Student: The target is nucleoid-associated protein KDK50_01450 from Chlamydiota: MGSGFSKMKKQARLMQEQMQKAQDELKNLKVTGEAGNGLVKATVNGECKLVNISISPECVDPQDVEGLQDLLVAAFEDAYAKIDENSPMGDFSSSPLGSLPFGL

The starting minibinder is: HSPSFYARLAAFYAVLLAIHAMLKALLKEAGGDDDKKELKEMIKKSKKQIKSMKKLIKRVAKRMQ

Structure prediction before any mutation:
Amino acid sequence: MGSGFSKMKKQARLMQEQMQKAQDELKNLKVTGEAGNGLVKATVNGECKLVNISISPECVDPQDVEGLQDLLVAAFEDAYAKIDENSPMGDFSSSPLGSLPFGL
Amino acid sequence: HSPSFYARLAAFYAVLLAIHAMLKALLKEAGGDDDKKELKEMIKKSKKQIKSMKKLIKRVAKRMQ
């Protein structure tokens, strides 16, 4: 009971710390999507929250608001596609049980 | 081609649930007050990790609609 219990408790603590590190890395992940050859950029984090928008003044036209809206939508879609490629969660999700130290 | 971001979050969430179940089982087996206190703190942290990931999964699922 004692030695197996203590070992399992230590393993659980280590796994919990590893999962916390991955969640923290996800919060700090920033991915920037672009549209219009860089005229409009949208930056999102790994929690899919908007962090920043960048709009080049030459694409701002009061007579073509729909064009700017289209560029913004395209920039967001580009950012979300890049999140799928750059997420640190990929390493944990592909083999979370196999990559953990002891006990699994 | 990699698994989708949503699928990777779901796998991560499943691991969080497994750790939570392991901590609760260890608490049932704990004999001393020091071990019980430590495990209760770890369970509290585990609940926060699960809640945070659940919120993110919900946000990602809404984006896919």

Tutor: All structures and outcomes here are computed, so experiments might tell a different story.

Student: The first round mutates the binder with Ser4→Tyr, Met42→Gln and Val60→Leu. What happens?

Tutor: Met42 packs against target Ala12 and Arg13, while Ser4 and Val60 only graze the target. Predicted binding is reduced. Gln42 keeps a backbone hydrogen bond to target Gln16 but loses that packing, a possible cost, although Leu60 reaches target Cys48.

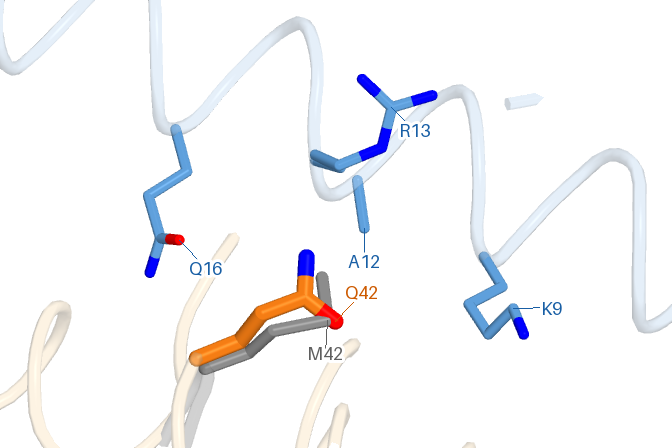
Met42→Gln near target Ala12, Arg13 and Gln16, with the old side chain gray, the new orange and the target blue. These views use one predicted model apiece and draw its polar contacts as dashes; the discussion ignores those that don't recur across predictions.

Student: What about Phe5→Tyr, Met22→Leu and Met42→Asp?

Tutor: Binder Phe5 rests on target Leu26, Ile83 and Asp84, and Met22 on target Met8, Ala12 and Met15. Predicted binding is unchanged, so the baseline stays. Tyr5 hydrogen-bonds to target Gly46's backbone and Asp42 forms a salt bridge with target Arg13, perhaps offsetting lost packing.

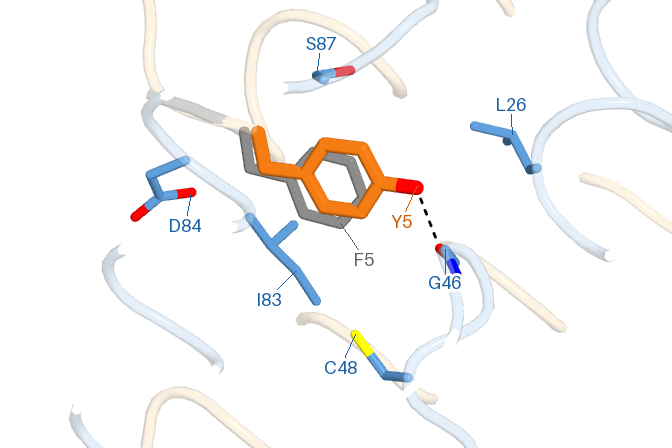
Phe5→Tyr near target Leu26, Gly46 and Ile83.

Student: And Ala11→Leu, Ser46→Ala and Gln49→Lys?

Tutor: Ala11 touches target Ser93, Ser46 skims target Gln16, and Gln49 hydrogen-bonds with target Gln16, Gln20 and Gln23. The round reduces predicted binding. Leu11 finds target Phe102, but Lys49 holds only Gln20 of the three, so the thinner polar network may be responsible.

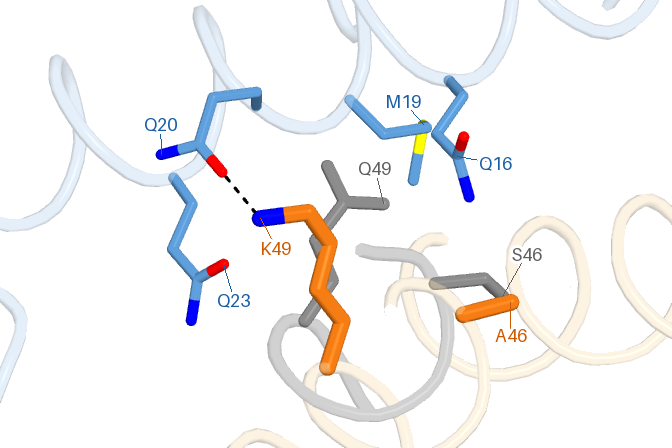
Gln49→Lys and Ser46→Ala near target Gln16, Gln20 and Gln23.

Student: How do Phe5→His and Arg8→Gln fare?

Tutor: Phe5 has its patch around target Ile83, and Arg8 leans on target Gly90. Predicted binding improves, making this the baseline. His5 hydrogen-bonds to target Ser87 and Gly46's backbone, while Gln8 lies along target Ser87, Met89, Asp91 and Phe92, bonding to Phe92's backbone. Compact polar groups seem to suit this area, though neither mutation is tested alone.

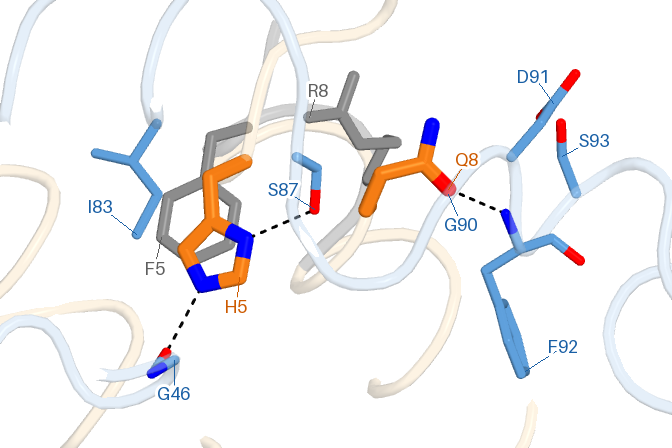
Phe5→His and Arg8→Gln near target Gly46, Ser87 and Phe92.

Student: What do Phe12→Leu and Asp35→Asn do?

Tutor: Phe12 nestles among target Met19, Ala22, Gln23, Met89 and Phe92, and Asp35 makes a salt bridge with target Lys9. Predicted binding drops. Leu12 reaches only the methionines, and Asn35 replaces the charge pair with a hydrogen bond. Either loss could matter.

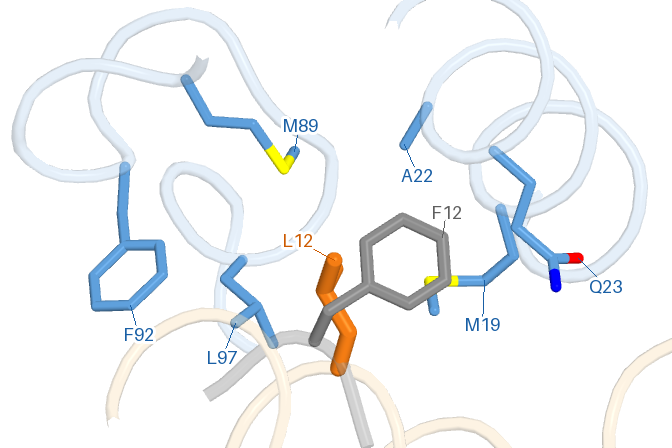
Phe12→Leu near target Met19, Met89 and Phe92.

Student: Suppose we take Gln8→Arg, Ile19→Leu and Leu26→Met.

Tutor: Gln8 lines the target stretch from Ser87 to Phe92, Ile19 touches target Met15 and Gln16, and Leu26 covers target Phe5, Met8 and Lys9. Predicted binding is reduced. Leu19 and Met26 keep those partners, but Arg8 retains only Ser87, making the reversal at position 8 the likeliest cause.

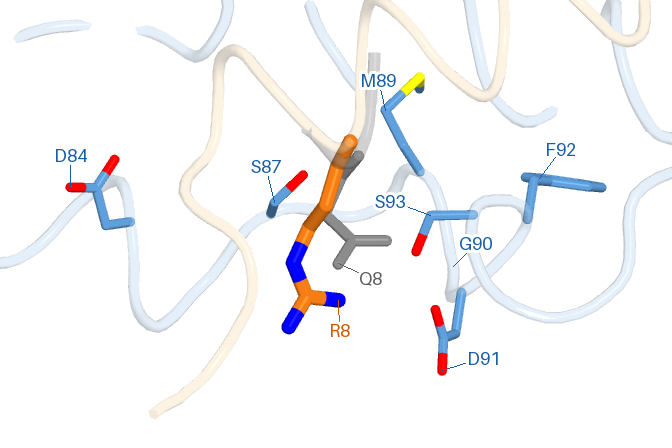
Gln8→Arg near target Ser87, Met89 and Phe92.

Student: What about Leu9→Trp with Asp35→Asn?

Tutor: Leu9 sits against target Leu26 and Met89, and Asp35 pairs with target Lys9. Together they lower predicted binding. Trp9 trades Leu26 for target Cys48, and binder His5 loses target Gly46 and Ile83. The large ring may displace its neighbor, but the salt bridge is also gone.

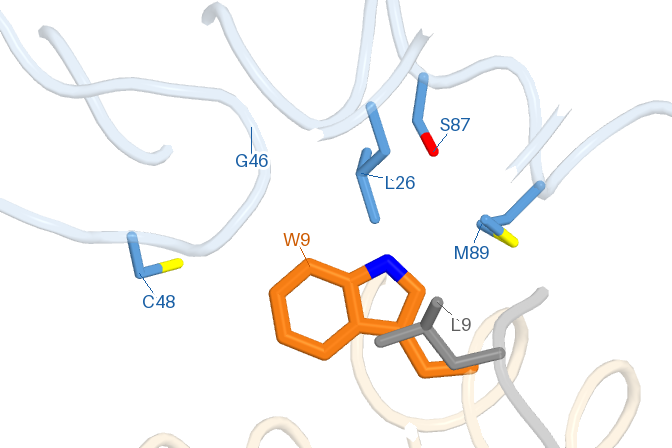
Leu9→Trp near target Leu26, Cys48 and Met89.

Student: And Ala21→Trp, Leu26→Glu and Arg59→Lys?

Tutor: Ala21 brushes target Leu104, Leu26 covers target Phe5, Met8 and Lys9, and Arg59 bonds to target Glu47's backbone. Predicted binding falls. Trp21 and Lys59 find no lasting partner. Glu26 puts a charge against oily Phe5 and Met8, which may explain why binder Glu29 and Ala30 also lose that phenylalanine.

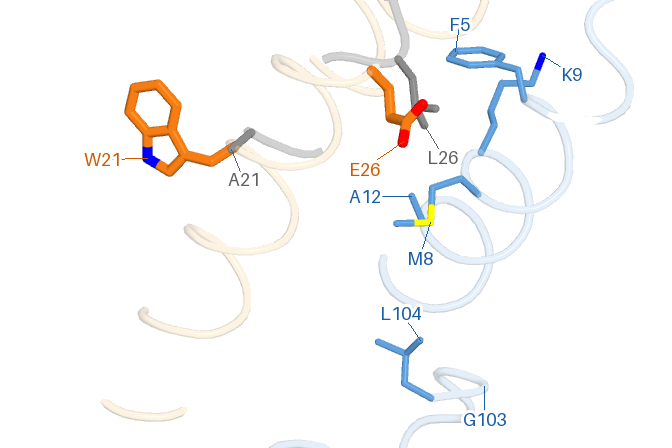
Leu26→Glu and Ala21→Trp, with target Phe5, Met8 and Leu104.

Student: What comes of Leu9→Phe, Ala18→Val and Ser46→Val?

Tutor: Leu9 meets target Leu26 and Met89, while Ala18 and Ser46 hardly reach the target. Predicted binding is sharply reduced. Phe9 keeps both partners and Val46 packs on target Gln16, but binder His5 loses its bonds to target Gly46 and Ser87. Crowding is plausible, though the contacts don't explain so large a drop.

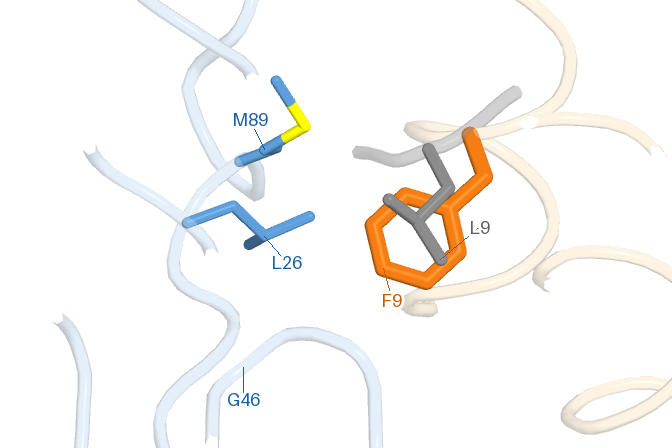
Leu9→Phe near target Leu26, Gly46 and Met89.

Student: How about Phe12→His, Ala18→Gly and Gln49→Ser?

Tutor: Phe12 fills the site between target Met19 and Phe92, Ala18 grazes target Pro101, and Gln49 bonds to target Gln16 and Gln20. The result is reduced predicted binding. His12, like leucine earlier, reaches only the two methionines, and Ser49 keeps just Gln20. Both may be too small.

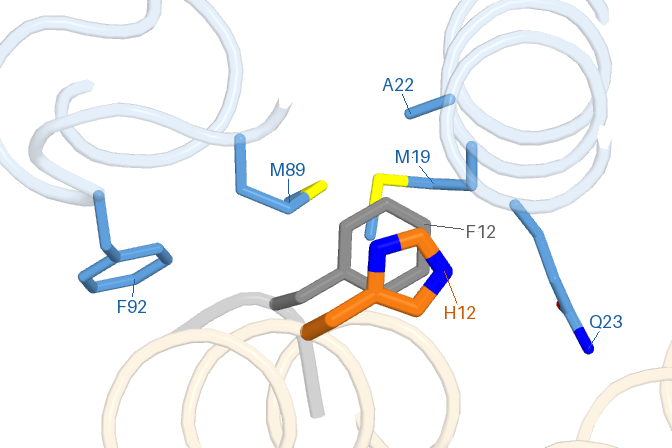
Phe12→His near target Met19, Ala22 and Phe92.

Student: What about Val15→Tyr and Ala30→Val?

Tutor: Val15 contacts target Met19, Phe92, Gly98 and Leu100, and Ala30 touches target Phe5. Predicted binding declines. Val30 keeps its partner and Tyr15 adds target Met15, but binder His5 loses packing on target Gly46, Ser87 and Pro88. The added bulk may shift the helix.

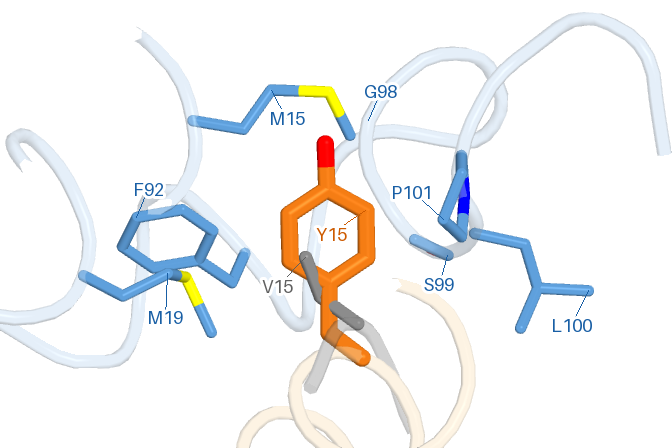
Val15→Tyr near target Met15, Met19 and Phe92.

Student: And His1→Ser, Ser2→Leu and Ser4→Gly?

Tutor: His1 has no stable contact, and the serines only skim the target around Asp84 to Ser87. Predicted binding is improved, and this becomes the baseline. Ser1 makes backbone hydrogen bonds with target Ala81 and Asp84, Leu2 packs on target Tyr80, and Gln8 now bonds to Asp84's backbone. Anchoring this loose end probably outweighs His5 losing target Ser87.

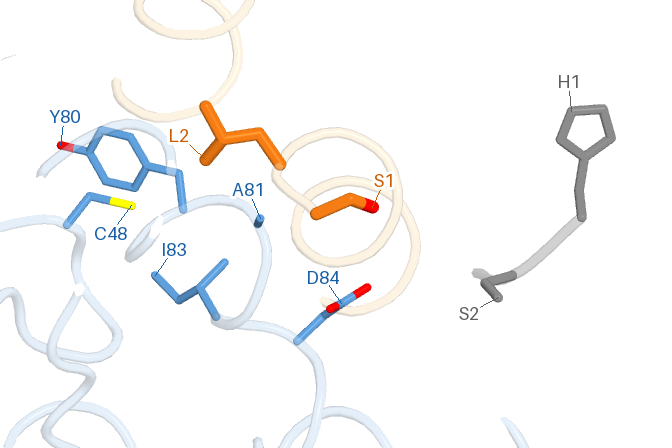
His1→Ser and Ser2→Leu near target Tyr80, Ala81 and Asp84, with the old binder overlaid on the new pose.

Student: What happens with Gln8→Glu, Ala18→Gly and Glu29→Ala?

Tutor: Gln8 touches target Asp84, Met89 and Gly90, Ala18 has no regular partner, and Glu29 rests on target Phe5. Predicted binding holds level, and the baseline stands. Glu8 loses Asp84 but keeps the other two, and Ala29 still reaches Phe5. The retained packing seems sufficient.

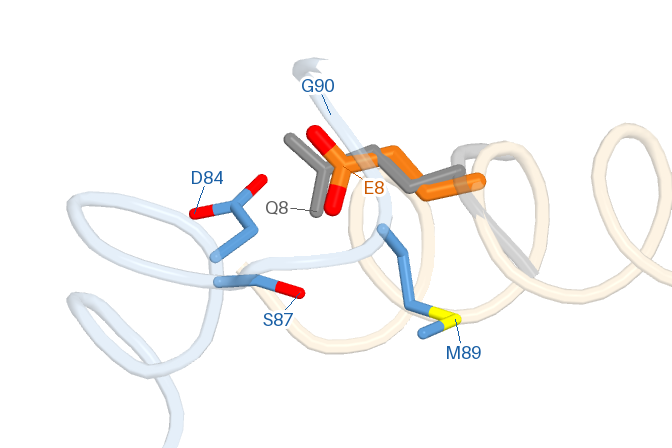
Gln8→Glu near target Asp84, Met89 and Gly90.

Student: And Ser1→Gln with Lys45→Arg?

Tutor: Ser1 bonds to target Ala81 and Asp84, and Lys45 lies across target Gln16 and Gln20. This pair reduces predicted binding. Arg45 hydrogen-bonds to Gln16, while Gln1 moves onto target Tyr80 and gives up both bonds, suggesting a poorer seat for the binder's tip.

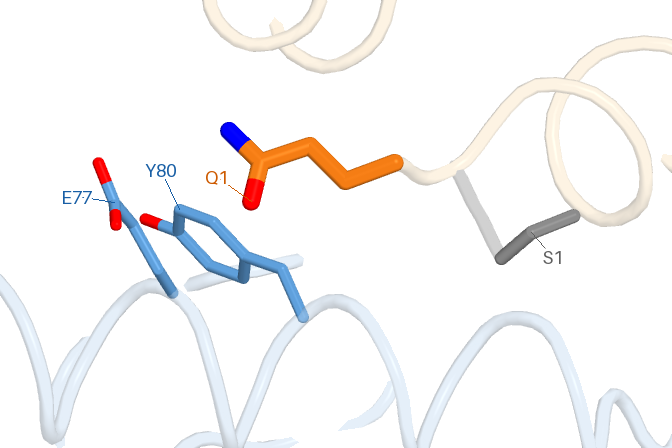
Ser1→Gln near target Glu77 and Tyr80, with the old binder overlaid on the new pose.

Student: What about Glu38→Gln and Arg59→Gln?

Tutor: Glu38 forms salt bridges with target Lys9 and Arg13. Arg59 bonds to target Glu47's backbone but sits near positively charged target Lys49. Predicted binding stays the same. Gln38 still touches both partners, hydrogen-bonding to Lys9, and Gln59 disengages. Either these charges matter little, or relieved repulsion offsets the losses.

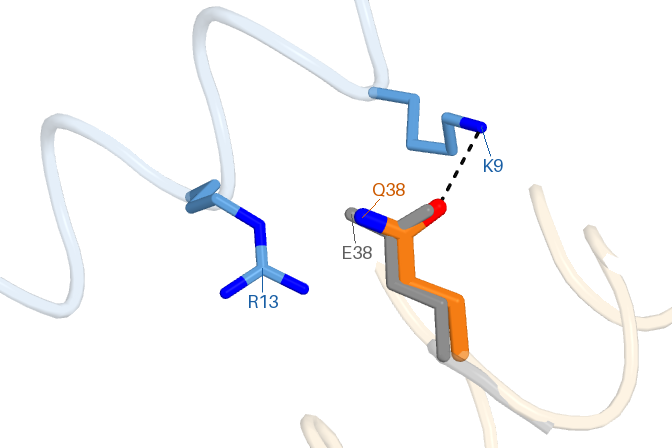
Glu38→Gln near target Lys9 and Arg13.

Student: How do Leu16→Val and Leu23→Glu do?

Tutor: Leu16 packs against target Met19, while Leu23 just brushes target Ala12 and Gln16. They leave predicted binding unchanged. Val16 still reaches Met19 and Glu23 hydrogen-bonds to Gln16, though binder Lys45 loses its packing. Gains and losses apparently balance.

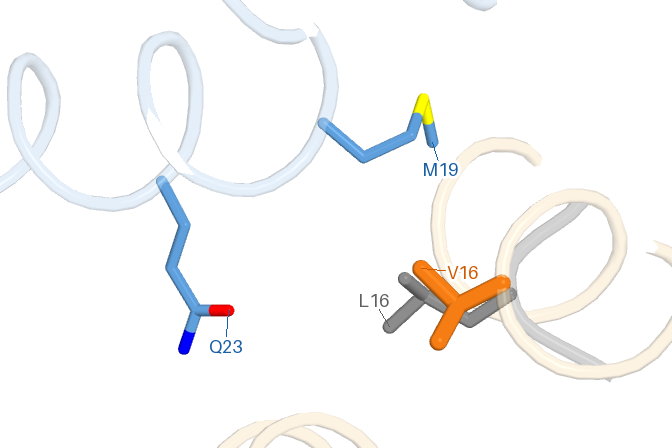
Leu16→Val near target Met19 and Gln23.

Student: And Ser1→Val with Met42→Val?

Tutor: Ser1 holds target Ala81 and Asp84, and Met42 contacts target Ala12, Arg13 and Gln16. Predicted binding falls steeply. Val1, like glutamine earlier, abandons its bonds for target Tyr80. Val42 loses Ala12 and the backbone bond to Gln16, and valine's branched shape is unfavorable in helices. Both changes could contribute.

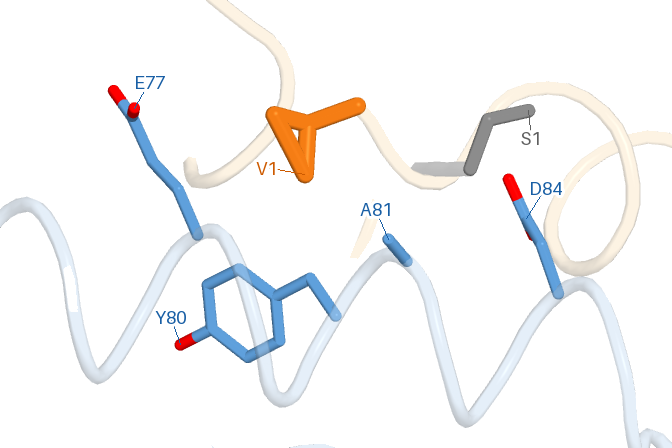
Ser1→Val near target Tyr80, Ala81 and Asp84.

Student: What about Gln49→His, Met53→Asn and Leu56→Arg?

Tutor: Gln49 bonds with target Gln16, Gln20 and Gln23, Met53 touches Gln23, and Leu56 touches target Glu47. Predicted binding is unchanged. His49 keeps the Gln20 bond and packs on target Met19 and Gln23. Asn53 loses Gln23, but Arg56 bonds to it and pairs with Glu47, possibly compensating despite nearby target Lys27.

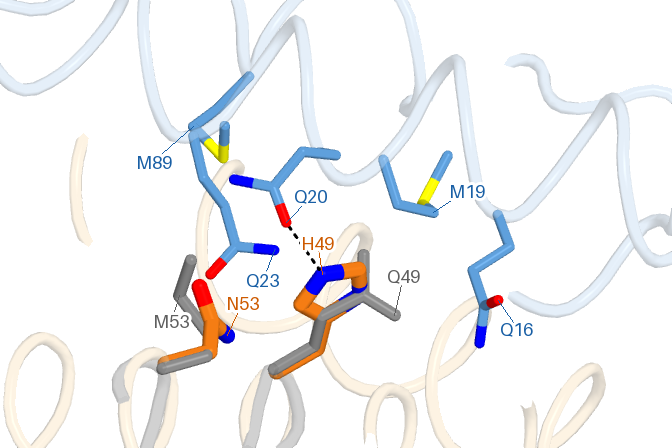
Gln49→His and Met53→Asn near target Met19, Gln20 and Gln23.

Student: Which design comes out best?

Tutor: The baseline carrying His1→Ser, Ser2→Leu, Ser4→Gly, Phe5→His and Arg8→Gln, with better predicted binding than the start and a confidently modelled interface: SLPGHYAQLAAFYAVLLAIHAMLKALLKEAGGDDDKKELKEMIKKSKKQIKSMKKLIKRVAKRMQ

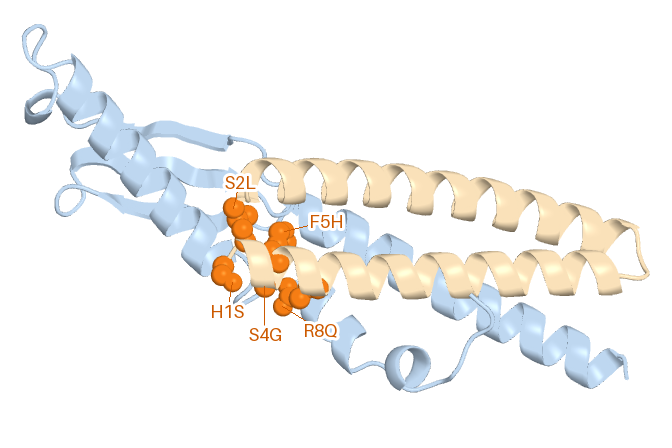
The final complex, with the target pale blue, the binder pale orange and mutated side chains as orange spheres.

Student: So what does this target want?

Tutor: Mutations came in groups, so individual preferences are inferences. The predictions favor a binder tip anchored at target Tyr80, Ala81 and Asp84, using a small Ser1 and a hydrophobic Leu2. They favor a polar ring at position 5 to reach target Gly46, and glutamine or glutamate over arginine at 8.

The binder's hydrophobic face carries Phe12 against target Met19, Met89 and Phe92, flanked by modest Leu9 and Val15, with Leu26 over target Phe5 and Met8. On the second helix, the predictions favor Asp35 beside target Lys9, methionine or possibly aspartate at 42, and glutamine or histidine at 49 facing the target's glutamines.

They argue against aromatics at 9 or 15, smaller residues at 12, a negative charge at 26, glutamine or valine at 1 or 42, and lysine or serine at 49.